A phenylalanine on a loop is the landmark of this site on the DUF1573 domain-containing protein from Bacteroidia bacterium. Around it, the target's loops offer leucines, cysteines and acidic side chains.

Target sequence: MVYTLLVILTPGCEKDDNPSENTEFSGQLTEHSECKNLEFISVREETPDTLSCVKYSFNDDKLVLKHINAGFNCCPDSLYVNASLNGDTIVIEEYETSMLCDCNCLYDLDIELKGIEAQKYHIKFVEPYVTNQEKIFFDINLENNGEGKFCVIRKGYPWGY

Starting minibinder, 63 residues: MAELLERAGRILEEFPLSDQQRSYVEGLIRRAIRSGGDPRVLERLRRFVEKAEAYLERKRAAQ

This is the structural model for those sequences.
């Protein structure tokens, strides 16, 4: 009876709270580079083009991700991400709109996730041009270590296209 | 369009483009011709050509 009564007697089934305003998971692409492979200035990149890396930094309830060497068409109208949280798995889907060039290129993406708790997560990236290569899927523990880096090796530029 | 294509041709002939840069420019030229001057293609081609020309101008001014 206690459990049934508690359910019934807490009709504040919740609507009355504001936690949903700052606890709701969300994510967006906040900034991105130009196509790095088309630049005329020969600048040594810290990360070689054979690696695709994600650097992360957690502060408060925000997780900032930088995807280094993300692959897209050479001529996208725009780039964006769709971020979702399935249980303990953060899924980052990377998208481009309206592109028609016959080549692909490397970009750096800055992604901000909000509503992140200090806990363990699985992070999975879904990338439009990755085929038959290592996917970005890794674990983080935000309880004790709020920053880190994960890399995969990529073969053939870019990734089968 | 004729003027832009001529400038792009000079870049292809005279500038030491990477393989990726060359493929990009050649692809844009083919698309511009096939489409009869699609504005989005021409704008991308113009941006690339202008960056290449600016780089050459900056390099020359630094000598």

Structures and effects on binding alike are computed from a model's assessment of the interface, not measured. Each candidate makes its swaps in the running best binder.

## Candidate 1

Binder Gln20 hydrogen-bonds to target Asn37 and touches Tyr157. What does Gln20Tyr do?

Prediction: It comes out ahead and becomes the running best. Tyrosine still touches both residues, adds target Leu38 and Cys74, and hydrogen-bonds to the Asn104 backbone. The ring probably fills this space more fully.

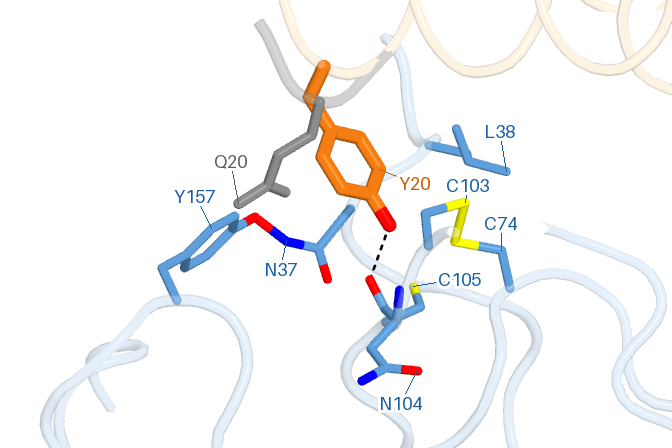
Gln20Tyr near target Asn37, Leu38 and Asn104, with the old side chain gray, the new orange and target residues blue. Only one of the repeated predictions is pictured each time, with dashes for its possible hydrogen bonds; the description keeps to bonds found in a majority of the models.

## Candidate 2

Binder Leu17 grazes target Phe40, Arg44 meets target Cys75 and Pro76, and Phe48 lies against target Leu38 and Phe40. How does Leu17Ile/Arg44Val/Phe48Lys fare?

Prediction: It falls far behind, with no reliable pose. Lost packing is plausible, but no single swap can be blamed.

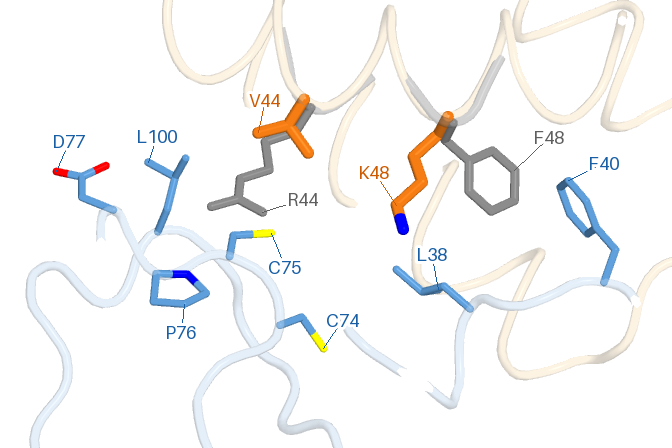
Phe48Lys and Arg44Val, overlaid on the earlier pose, near target Phe40 and Pro76.

## Candidate 3

Binder Gln21 touches target Leu38 and Phe40 and hydrogen-bonds to the Glu39 backbone. Binder Tyr24 covers target Leu38, Cys74 and Cys75. What follows from Gln21Ile/Tyr24Glu?

Prediction: The pair is predicted to impair binding severely, leaving the pose uncertain. Isoleucine's side chain cannot hydrogen-bond, and glutamate brings charge to a nonpolar patch; either could matter.

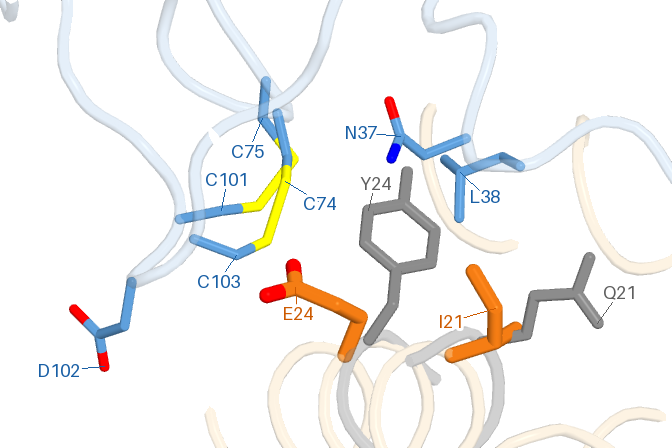
Gln21Ile/Tyr24Glu, overlaid on the earlier pose, near target Leu38, Cys74 and Cys75.

## Candidate 4

Binder Arg31 pairs with target Asp102 and hydrogen-bonds to the Leu100 backbone. What if it changes along with the same tyrosine, in Tyr24Glu/Arg31Leu?

Prediction: This comes out far behind, without a dependable pose. Glutamate recurs as a suspect, though leucine also rules out the salt bridge.

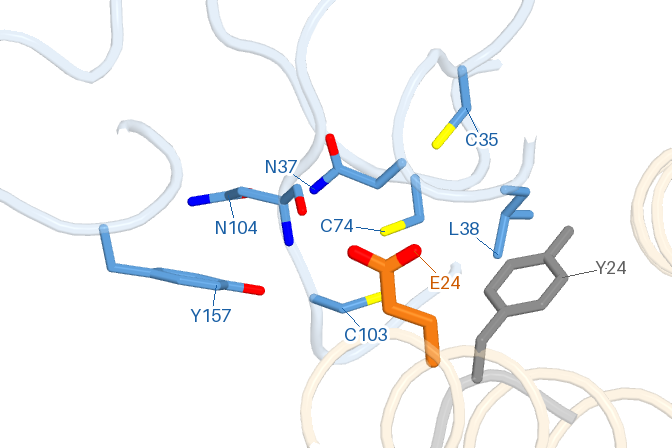
Tyr24Glu near target Leu38, Cys74 and Cys103.

## Candidate 5

Binder Val25, on the second helix, makes no lasting target contact. Does Val25Leu matter?

Prediction: It is predicted to impair binding. Leucine also stays off the target, while binder Phe48 loses target Leu38, suggesting an indirect effect on packing.

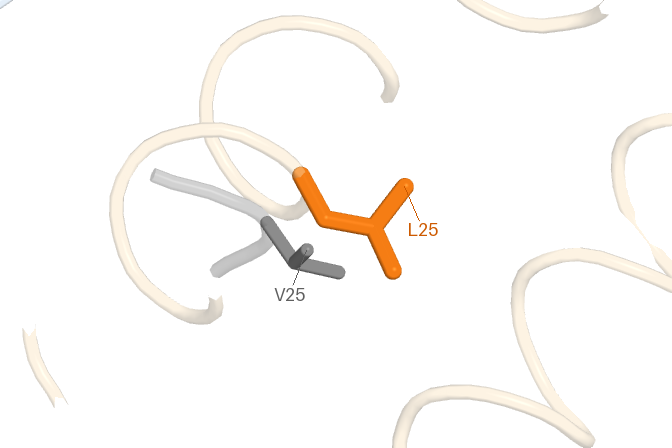
Val25Leu, with no target residue close enough to draw.

## Candidate 6

Binder Arg40, on the third helix, forms a salt bridge with target Asp77, hydrogen-bonds to Ser98 and touches Leu100. What about Arg40Ile?

Prediction: Isoleucine comes out behind. It keeps only target Leu100, so the missing polar contacts are a likely cost. Binder Phe48 also slips off target Leu38.

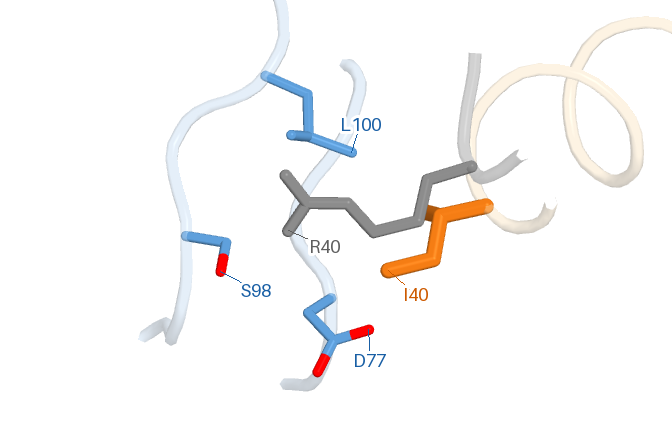
Arg40Ile near target Asp77, Ser98 and Leu100.

## Candidate 7

Binder Tyr20 rests on target Leu38 and Cys74, while Arg40 reaches target Asp77. Where does Tyr20Gln/Arg40Ala land?

Prediction: It lands far behind, in a shifted pose. Glutamine misses both nonpolar partners, alanine holds no steady contact, and binder Arg31 loses target Leu100 and Asp102. Weakening two anchors probably lets the binder move.

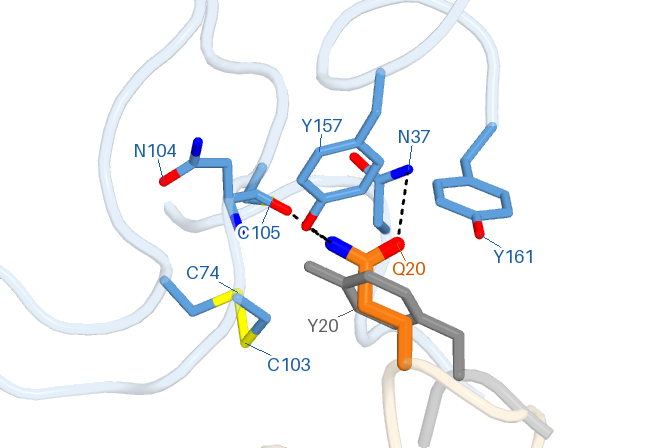
Tyr20Gln near target Asn37, Asn104 and Tyr157.

## Candidate 8

Binder Phe15 and Gln21 touch target Phe40, and binder Arg40 spans target Asp77, Ser98 and Leu100. What does Phe15Tyr/Gln21Arg/Arg40Lys bring?

Prediction: The set is predicted to impair binding. Positions 15 and 21 keep their partners. Lysine retains the salt bridge but loses target Ser98 and Leu100, and binder Phe48 leaves target Leu38. These losses may outweigh binder Leu17 settling against target Phe40.

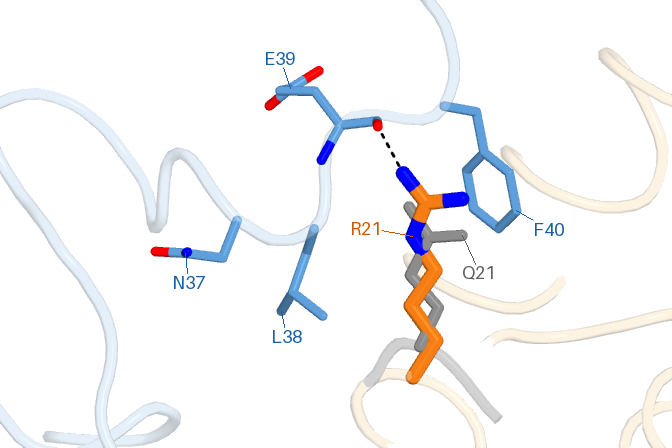
Gln21Arg near target Leu38, Glu39 and Phe40.

## Candidate 9

Binder Phe15 and Phe48 contact target Phe40, while binder Tyr24 covers target Cys74 and Cys75. How does Phe15Val/Tyr24Phe/Phe48Lys compare?

Prediction: It comes out far behind and cannot be placed confidently. Phe48Lys, shared with candidate 2, is a possible cause, but is not isolated.

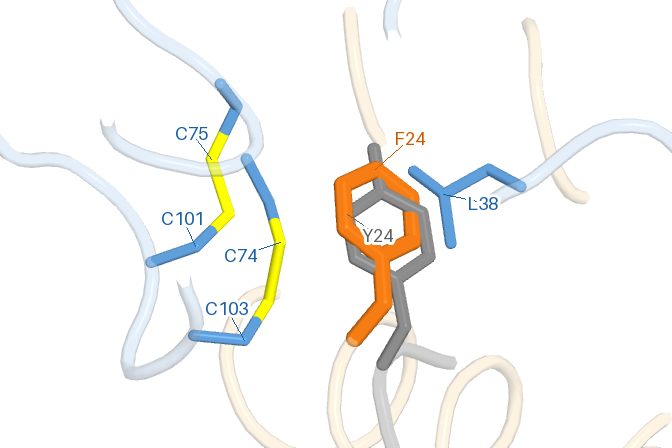
Tyr24Phe near target Leu38, Cys74 and Cys75.

## Candidate 10

Binder Arg34, on the second helix, has no stable target partner. What does Arg34Asn change?

Prediction: Modelled binding is about the same, and the swap is not kept. Asparagine finds no partner either, which probably explains the tie.

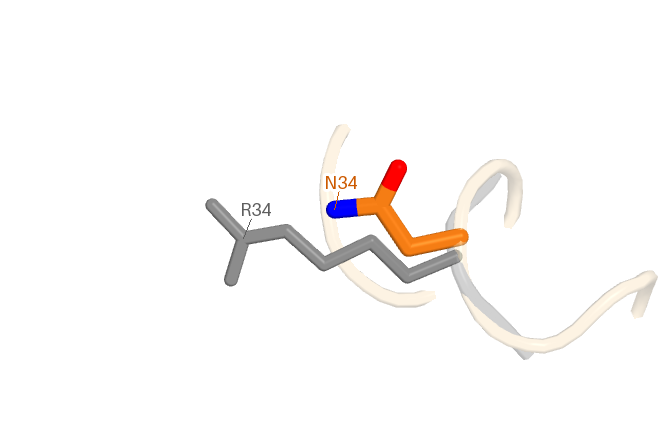
Arg34Asn, with no target residue within drawing range.

## Candidate 11

Binder Gln21 bonds to the target's Glu39 backbone, and binder Arg40 to target Asp77. What happens with Gln21Tyr/Arg40Ala?

Prediction: Together they are predicted to impair binding greatly, and no trustworthy pose emerges. Disrupting polar contacts on both helices may be responsible, as may tyrosine's bulk.

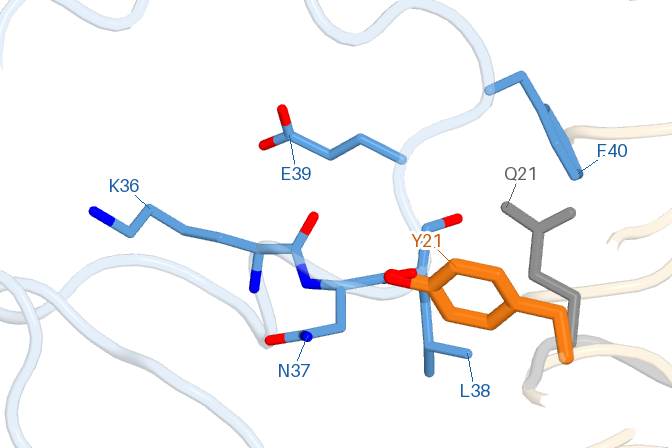
Gln21Tyr, overlaid on the earlier pose, near target Leu38, Glu39 and Phe40.

## Candidate 12

Binder Leu28 only brushes target Cys75 and Cys101. What does the larger side chain of Leu28Trp do?

Prediction: This single swap puts the design far behind, with no convincing pose. There is probably too little room for tryptophan.

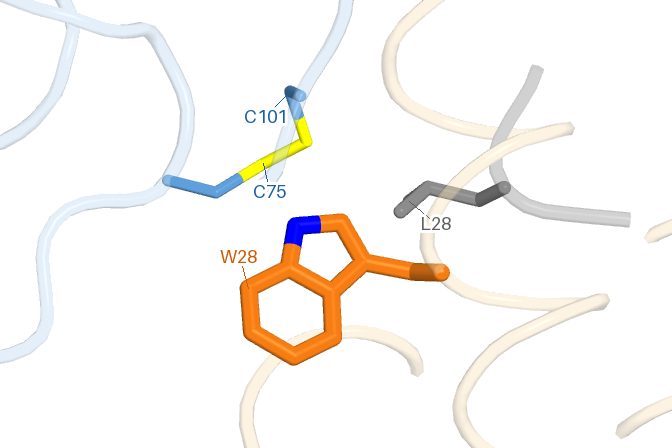
Leu28Trp near target Cys75 and Cys101.

## Candidate 13

Binder Phe15 touches target Phe40, and binder Val25 lacks a target partner. Binder Arg44 lies on target Cys75 and Pro76, hydrogen-bonding to the latter's backbone. What comes of Phe15Val/Val25Leu/Arg44Trp?

Prediction: The trio is predicted to improve binding, and all three swaps carry forward. Valine keeps target Phe40, leucine stays clear, and tryptophan retains the packing without the hydrogen bond. Binder Leu17 now presses on target Phe40, and binder Gln21 bonds to the target's Leu38 backbone.

A broad ring against proline and cysteine is a plausible benefit, though unproven here. Val25Leu came out behind alone, so a combination's result need not reflect each member.

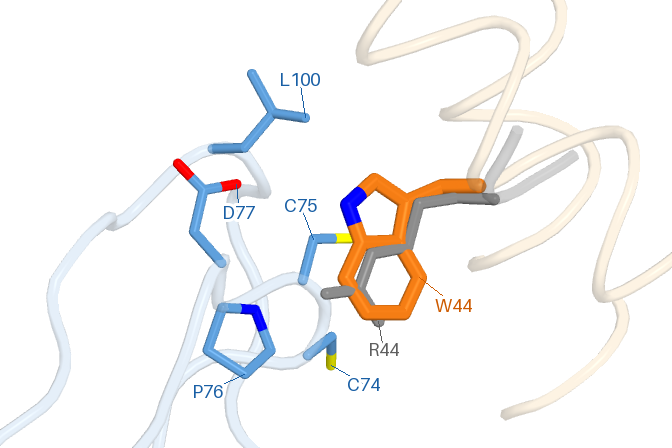
Arg44Trp near target Cys75 and Pro76.

## Candidate 14

Binder Phe48 sits against target Leu38 and Phe40. How does Phe48Arg do?

Prediction: Arginine comes out behind. It keeps both partners and adds a hydrogen bond to the target's Leu38 backbone, but binder Val15 and Lys51 lose target Phe40. An aromatic ring seems to support this cluster better than a flexible, charged chain, consistent with the Phe48Lys candidates.

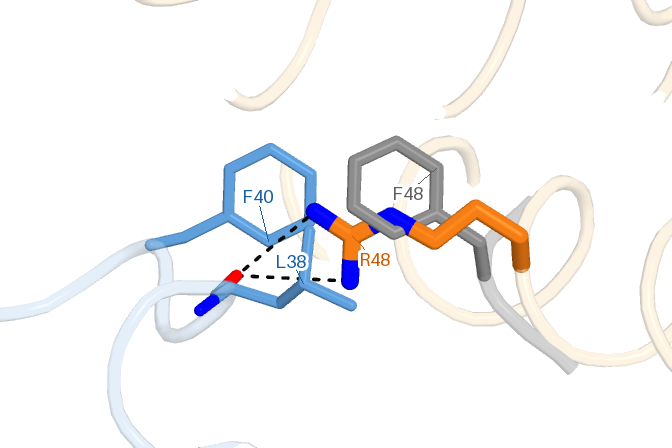
Phe48Arg near target Leu38 and Phe40.

## Candidate 15

Binder Glu14 has no steady target contact, Tyr20 engages target Asn37, Leu38, Asn104 and Tyr157, and binder Ala52 touches target Phe40. What about Glu14Gly/Tyr20Gln/Ala52Val?

Prediction: It trails by a wide margin. Glycine stays uninvolved and valine keeps target Phe40, but glutamine merely skims target Asn37 and Leu38. Binder Val15, Val41 and Phe48 also lose contacts. Removing the ring probably contributes, given candidate 1.

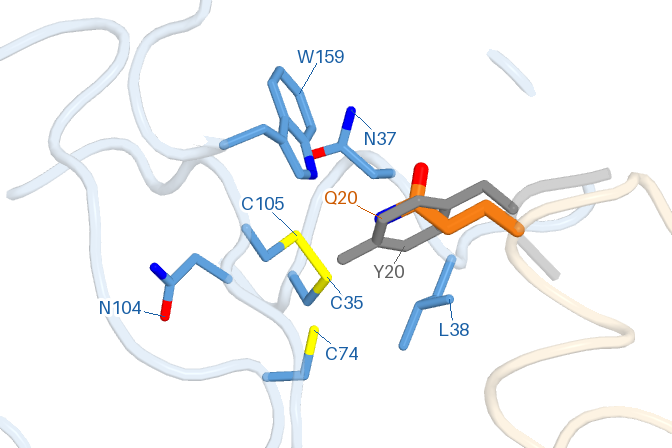
Tyr20Gln near target Asn37, Leu38 and Asn104.

## Candidate 16

Binder Arg40 now touches only target Leu100. Binder Lys51 and Tyr55 lean on target Phe40, the lysine also pairing with target Glu34. What does Arg40Lys/Lys51His/Tyr55Arg do?

Prediction: The swaps are predicted to impair binding sharply, and the pose is unresolved. Mostly neutral histidine would be a poor salt-bridge partner, and a ring is lost beside target Phe40, but these possible causes cannot be separated.

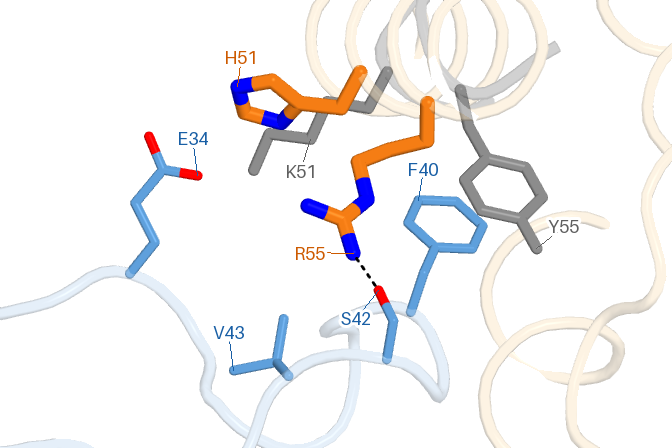
Lys51His and Tyr55Arg near target Glu34 and Phe40.

## Candidate 17

Binder Tyr20 touches target Asn37, Leu38 and Tyr157 and hydrogen-bonds to the Asn104 backbone. Binder Glu50 has no regular target partner. How does Tyr20Phe/Glu50Asp fare?

Prediction: The pair comes out ahead and is kept. Phenylalanine gives up target Asn104 and Tyr157 but picks up Cys74. Aspartate stays off the target, and binder Tyr55 gains target Ile41. Ring packing may matter more than the hydroxyl, although neither swap is tested alone.

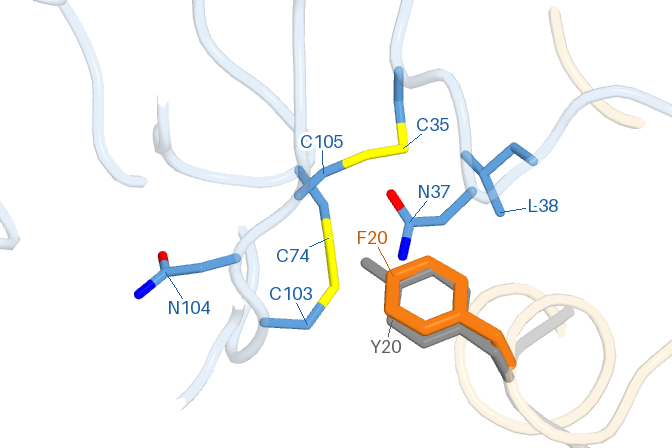
Tyr20Phe near target Asn37, Leu38 and Cys74.

## What the target wants

Candidate 17 is the overall best, far ahead of the start in the prediction. It carries Phe15Val/Gln20Phe/Val25Leu/Arg44Trp/Glu50Asp.

Final sequence: MAELLERAGRILEEVPLSDFQRSYLEGLIRRAIRSGGDPRVLEWLRRFVDKAEAYLERKRAAQ

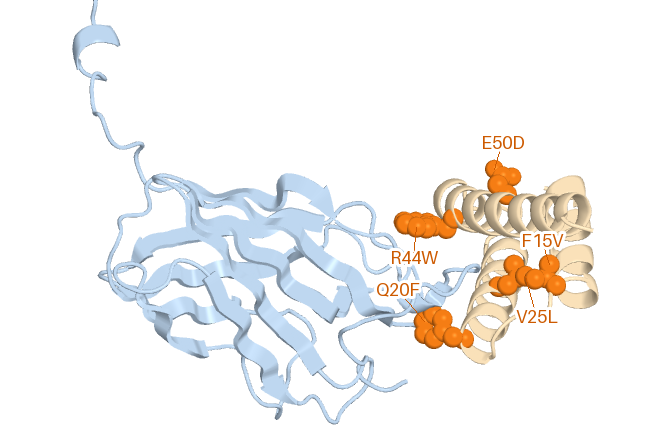
The final complex, with the target pale blue, the binder pale orange and changed side chains as orange spheres.

The predictions favor aromatic rings on the target's nonpolar patches: binder position 20 against target Asn37, Leu38 and Cys74, and position 48 against target Leu38 and Phe40. Binder Tyr24 and Trp44 cover the target's Cys74 to Pro76 stretch, though their evidence comes only from combined swaps. Binder Val15, Leu17, Ala52 and Tyr55 complete a largely nonpolar cradle for target Phe40.

The favored design also keeps polar links: binder Gln21 to the target backbone, Arg31 to target Asp102, and Lys51 to target Glu34. At binder position 40, arginine is preferred to isoleucine. The predictions argue against tryptophan at 28, glutamine at 20, positive charge at 48 and, less certainly, negative charge at 24.